# Side-chain swaps at the interface of a nanobody and a cation efflux protein

The target was the cation efflux protein cytoplasmic domain-containing protein from Microbacterium.

Target sequence: MSGSASKHDLDLIMDAVLGCSDVEKLISLKTFQIADDELLVAVKIALPAEKTVRDVADVIGEIDGQIRKTVPAARAIYIQPDIYRPSLDPEPSTDVFVLKSED

Starting nanobody, numbered sequentially along the chain: EVQLVESGGGVVQPGGSLRLSCAASGFSISPTVMYWYRQAAGIERELIASIGPAKYTFYVDSVKGRFTISRDNSENTMYLQMNSLRAEDTGLYYCAASFYAIDSDEGSKDYWGQGTLVTVSS

The predicted pose of the binder on its target:
Amino acid sequence: MSGSASKHDLDLIMDAVLGCSDVEKLISLKTFQIADDELLVAVKIALPAEKTVRDVADVIGEIDGQIRKTVPAARAIYIQPDIYRPSLDPEPSTDVFVLKSED
Amino acid sequence: EVQLVESGGGVVQPGGSLRLSCAASGFSISPTVMYWYRQAAGIERELIASIGPAKYTFYVDSVKGRFTISRDNSENTMYLQMNSLRAEDTGLYYCAASFYAIDSDEGSKDYWGQGTLVTVSS
């Protein structure tokens, strides 16, 4: 039996993460239903590279609070900050487009 | 095959307005997180605005109050209404949609548009 969150709860989690300061991209989202009213939420987010550790900690706290507020079942929340890596970036520059192995 | 196609770019005077559209085909935008990015010449692409599947929105400070992101899941299209345009808004505007497959170890599956050019000049 799959233990993932409902579609409604997934939508709310995505919106809560995006509504927080400095989130440049939601990189990944995994959920796991621990019990009937307990959900584990693991997210990986992209933040601007120039942020300090203090800034990152503040953003993580904001995201944690927003997820708990919108999805009360979210009892275990793990937030992994990262920097956006361009392997899947839009290709506005010729460099990125040309550097693909198919060229 | 899946596509995002931007439209609505053009040349406009400062203070003017434009509405960008991002039409998706080959997939539903309903479960996705959608983004608008902007790239000016010689500068890294920057996030402008985002909208989640429950329609919560985010804007960077430089566009807050002037730009409005929206989505119409029935038309499978996202929009960016740009008002009070300034010269610094000139750039190539990209839309993106991120889909999160359950139990994937790759993170999001991303779809990108080709970009639409916005030029704000007198």

Every structure described here, like every gain, loss or neutral effect, was a computational estimate rather than a measurement.

## CDR3 and the target strand

The first candidate carried two CDR3 swaps, S98T and Y100F. In the starting design, which served as the initial template, S98 hydrogen-bonded to target K25, while Y100 lay against target M14, L26 and S28 and hydrogen-bonded to the L26 backbone. The pair amounted to a downgrade in predicted binding. No reliable pose emerged. Losing the tyrosine hydroxyl may have contributed, but its effect could not be separated from that of the threonine.

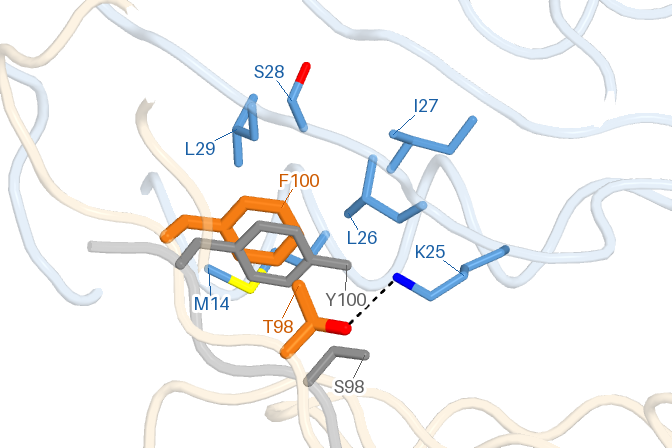
Y100F and S98T near target M14 and K25 to L29, with old side chains in gray, new ones in orange and target residues in blue. Only one of the repeated predictions is pictured each time, with dashes for its possible hydrogen bonds; only those that persist from model to model count as bonds in the text.

The second candidate combined Y100H, at the same strand contact, with P53K in CDR2, where proline rested on target D11 and M14. Predicted binding deteriorated. The binder could not be placed with confidence, and neither swap could be singled out as the cause.

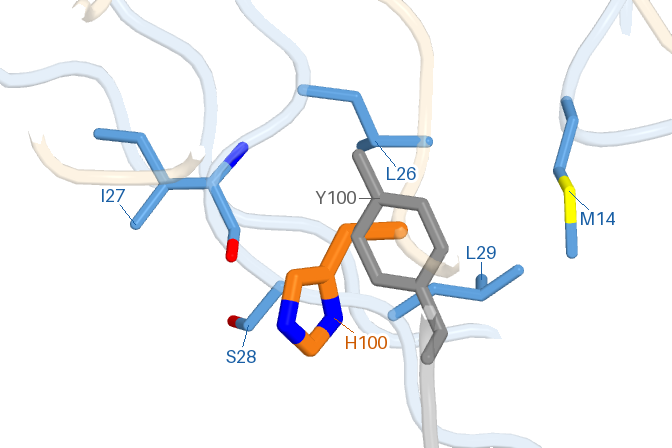
Y100H, laid onto the template's pose, near target M14 and L26 to L29.

E106L replaced a CDR3 glutamate that had no steady contact with the target. The modelled complex bound less tightly than the template's. Its pose was uncertain, and the contacts offered no explanation.

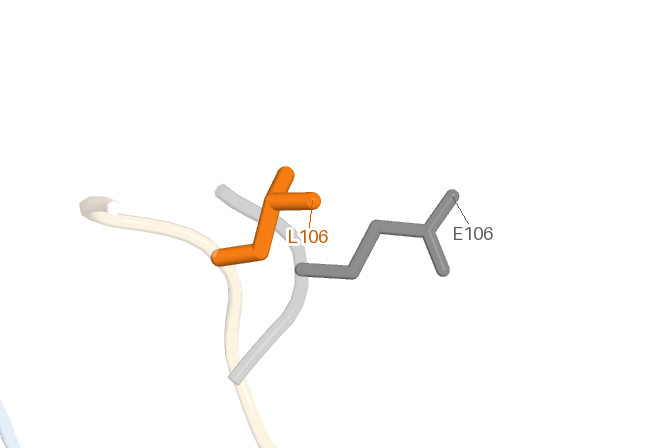
E106L, with no target residue close enough to be drawn.

## CDR1, CDR2 and the target helix

The next candidate paired F58K with Y100V. In CDR2, F58 only grazed target L18, C20 and D22, while Y100 bridged target M14 and the strand. With both swaps made, the binder was predicted to grip the target far more tightly, and it became the template.

In a shifted pose, K58 lay against target G19 and hydrogen-bonded to the backbones of L18, C20 and V23. V100 kept the tyrosine's packing partners but lost its hydrogen bond. Binder S50 and A54 gained packing on target L18 and D11, respectively, V33 left target M14, and A101 replaced S108 as the backbone partner of target I27. Lysine plausibly suited this site because the end of a helix exposes carbonyl oxygens that an ammonium group can cap, although this candidate did not isolate either swap.

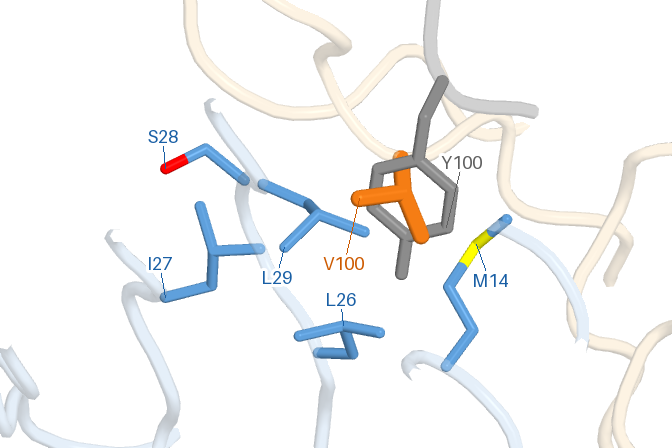
Y100V beside target M14 and L26 to L29.

P31G was then combined with E106L. P31, in CDR1, had no stable target contact, and E106 now brushed target S28. The computed effect on binding was unfavorable. G31 only skimmed target K7, D11 and M14, and L106 stayed at the fringe of S28. A more flexible loop or an exposed leucine may have imposed a cost without adding useful packing.

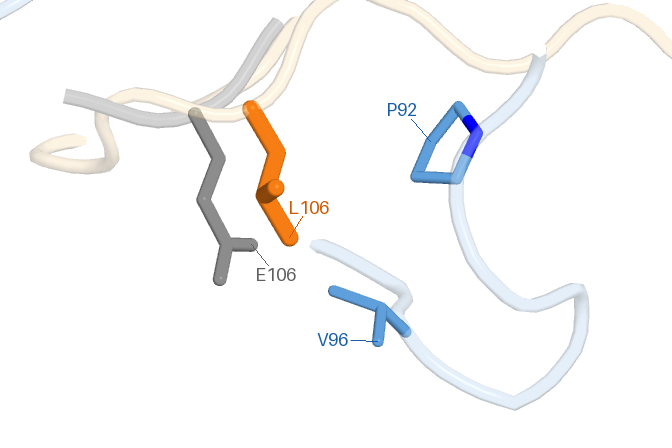
E106L with target P92 and V96.

V33F changed a CDR1 valine that sat against target L18. Predicted affinity fell far below the template's. No dependable pose was obtained, possibly because the space beside the helix was too small for a phenyl ring.

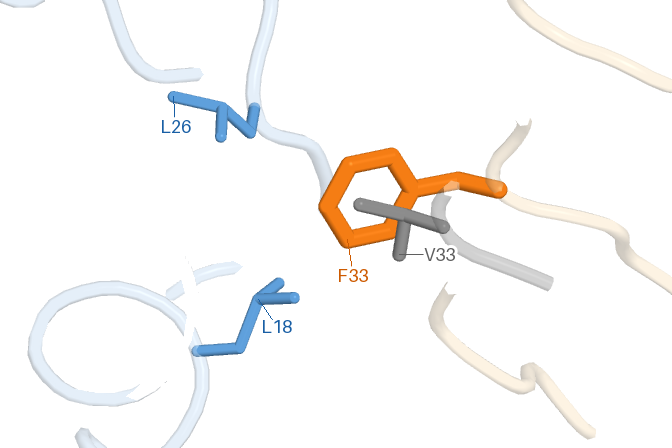
V33F beside target L18 and L26.

K58M exchanged the lysine that bonded to the backbones of target L18, C20 and V23. The swap was a predicted downgrade to binding. Methionine made only glancing contact with target L18 to D22, and binder S50 lost its packing on L18. Since methionine has a similar reach but no side-chain donor, the result suggested that the ammonium group mattered.

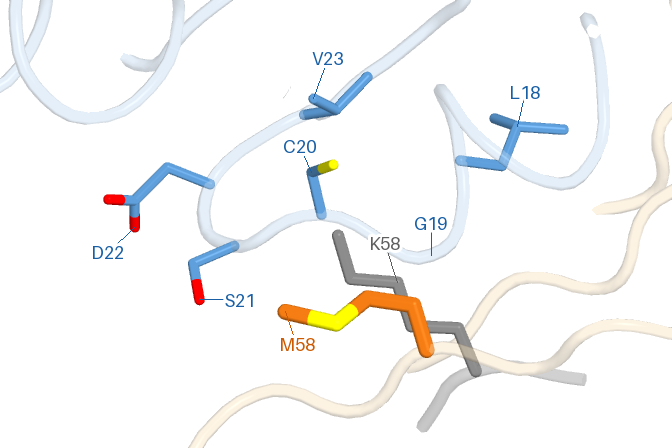
K58M along target L18 to V23.

P53R replaced the proline lying on target D11 and M14. Modelled binding of the target weakened. The arginine kept the M14 contact and formed a salt bridge with D11, but also approached the like-charged target K7. The pose shifted: binder Y37 gained a bond to the target E24 backbone, while S50 and A54 lost contacts with the helix. Repulsion and displacement of CDR2 probably outweighed the new bonds.

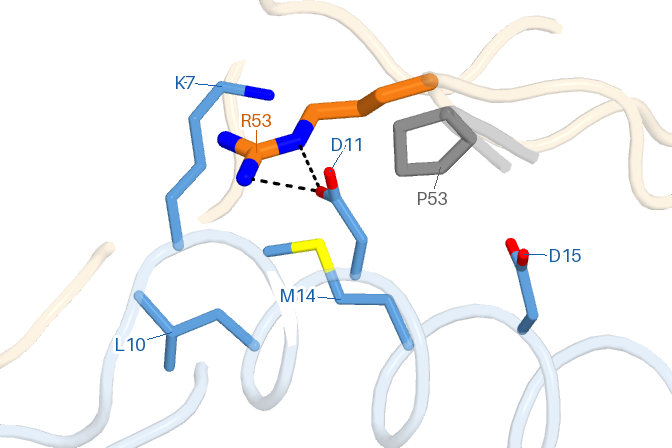
P53R among target K7, L10, D11, M14 and D15.

## Packing between the target helix and strand

I51F and I102V were tested together. I51, in CDR2, lightly touched target L18, and I102, in CDR3, rested on target L29. This complex was predicted to bind less tightly than the template's. In an altered pose, F51 had no steady target contact and V102 lay against target L10. Binder S50 left target L18, and S98 lost its bond to target K25. Either swap could have caused the rearrangement.

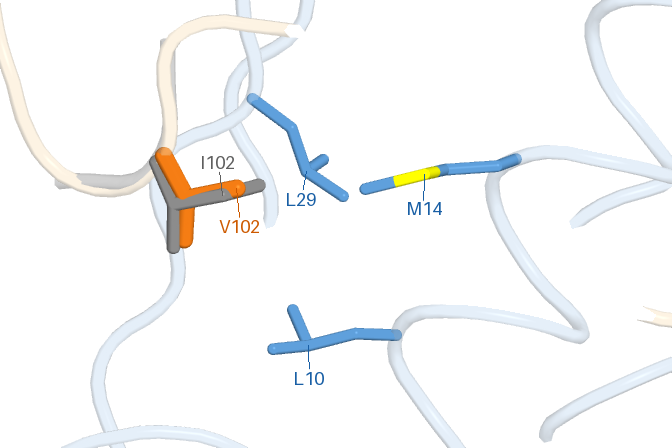
I102V near target L10, M14 and L29.

I102Y changed only the isoleucine on target L29. Once it was made, the binder was expected to grip more tightly, and this candidate became the template. The tyrosine itself hardly touched L29, so its own contacts did not explain the gain. The loop may instead have settled more favorably: binder V100 took over the backbone bond to target L29 from A101 and gained packing on target I27, while A101 released I27 and S28. Binder V33 also regained target M14.

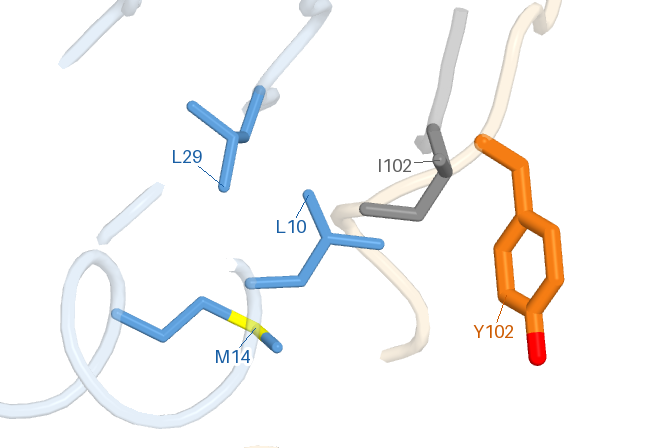
I102Y near target L10, M14 and L29.

Y35W was paired with A101I. In CDR1, Y35 lay along target K25 and bonded to the L26 backbone, while A101, in CDR3, nestled among target L10, M14 and L29. The computed effect on binding was strongly unfavorable. No trustworthy pose resulted. Both swaps enlarged residues already in contact, so crowding at either site was a plausible cause, as was loss of the hydroxyl.

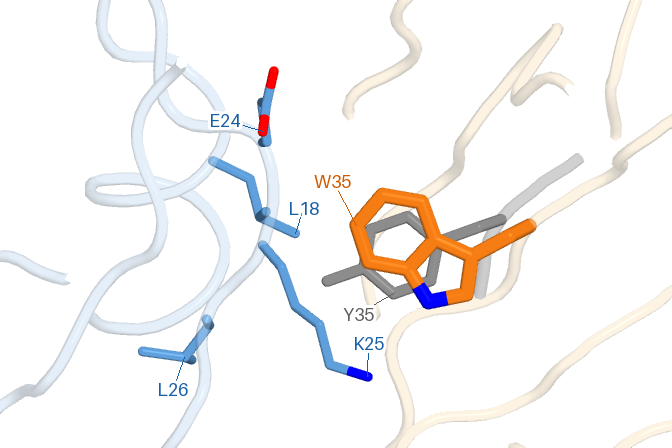
Y35W beside target L18, E24, K25 and L26.

V100Y returned tyrosine to a position where valine contacted target M14, L26, I27 and S28 and paired with the L29 backbone. Predicted affinity improved, and the candidate became the template. Y100 extended the packing to L29 and bonded to the backbone of L26 instead of L29. Binder Y56 and Y102 gained packing on target L18 and L10, respectively, and the A101 backbone bonded to target K30. The ring and hydroxyl apparently fitted this site better than valine, which suggested that F58K had driven the earlier joint gain.

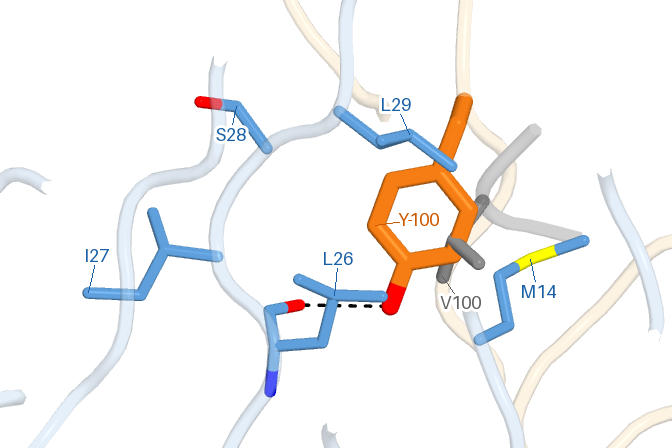
V100Y beside target M14 and L26 to L29.

## Polar contacts at target K30, D15 and K25

S104W replaced a CDR3 serine whose backbone bonded to target K30. It proved a downgrade to predicted binding. The tryptophan spread across target K30, T31, F32, L40 and A42, but binder Y102 lost its packing on target M14 and its backbone pairing with T31. Accommodating the indole seemed to pull the neighboring loop out of place.

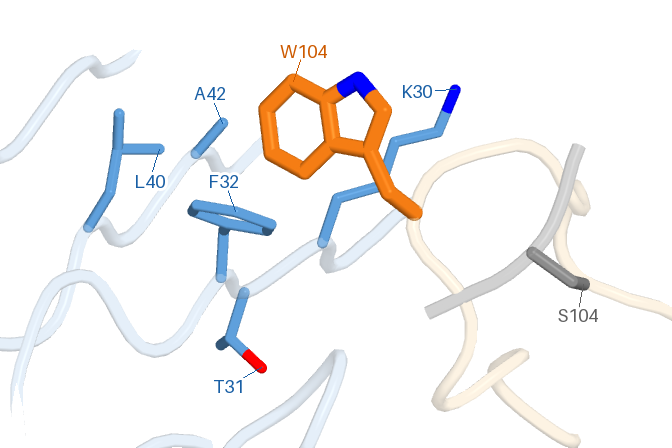
S104W, with the old binder laid onto the new pose, among target K30, T31, F32, L40 and A42.

A54R and K55N changed adjacent CDR2 residues whose backbones bonded to target D15, with A54 also resting on D11 and D15. Predicted binding deteriorated sharply. R54 lay against target L12 and D15, N55 had no lasting contact, and the backbone bonds from binder positions 54 to 56 to D15 all disappeared. One or both swaps probably distorted the turn that cradled this carboxylate.

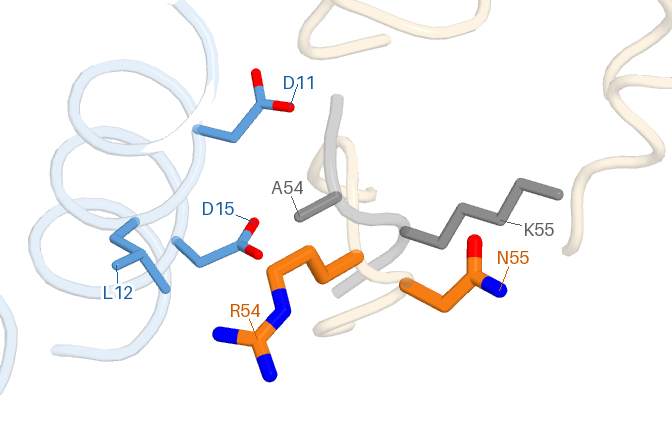
A54R and K55N near target D11, L12 and D15.

S98D altered the serine that hydrogen-bonded to target K25. The modelled complex bound far less tightly than the template's. D98 formed a salt bridge with K25, and binder D110 gained a bond to target Y84, but A101 and Y102 lost contacts with target L29 to T31. Because D110 already paired with K25, another carboxylate may have been costly to bury and unsettled the loop.

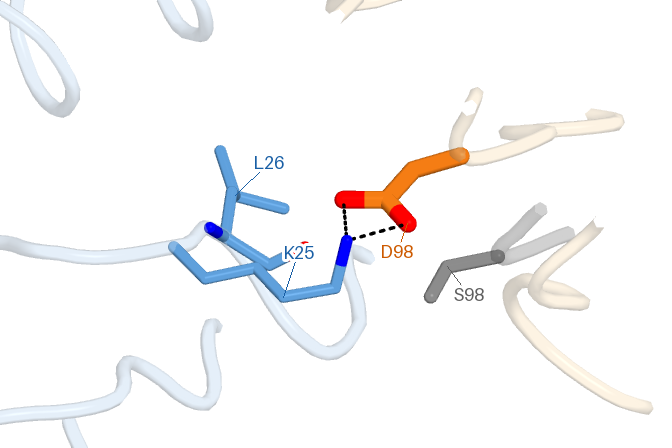
S98D beside target K25 and L26.

S104G removed the side chain of the serine whose backbone engaged target K30. With this swap, the binder was predicted to grip about as tightly as the template, which was retained. Glycine kept the K30 bond, as suited a main-chain interaction, although binder Y56 lost its packing on target L18.

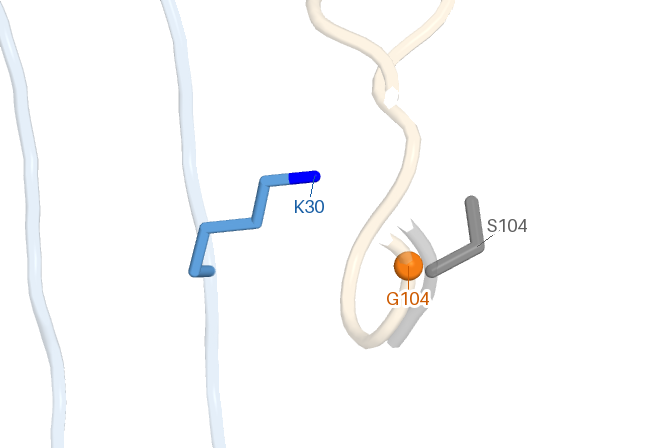
S104G beside target K30.

## The interface as a whole

The best design differed from the start by F58K and I102Y, with tyrosine restored at position 100. It was predicted to bind far better than the start, through a confidently modelled interface.

Final sequence: EVQLVESGGGVVQPGGSLRLSCAASGFSISPTVMYWYRQAAGIERELIASIGPAKYTKYVDSVKGRFTISRDNSENTMYLQMNSLRAEDTGLYYCAASFYAYDSDEGSKDYWGQGTLVTVSS

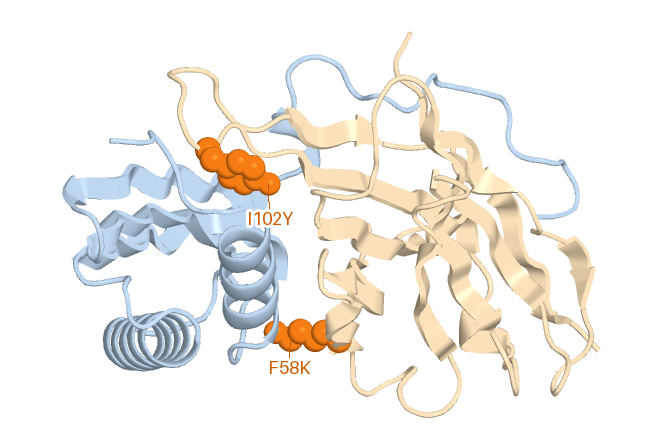
The final complex, with the target in pale blue, the binder in pale orange and the F58K and I102Y side chains as orange spheres.

The predictions favored a binder that held both the target helix and the adjoining strand. On the helix side, they favored lysine at binder position 58 to engage the backbone around target L18 to V23, an undisturbed turn at positions 54 to 56 around target D15, and compact residues at 33 and 53. On the strand side, they favored tyrosines at 35 and 100 to bond with the target L26 backbone, another at 102 against target L10, M14 and L29, and a small neutral S98 alongside D110 at target K25. Position 104 accepted serine or glycine.

The predictions disfavored large aromatic residues at binder positions 33 and 104, leucine at 106, and enlarging 35 and 101 together. New salt bridges from 53 or 98 also lowered predicted binding, in both cases alongside the loss of existing backbone hydrogen bonds.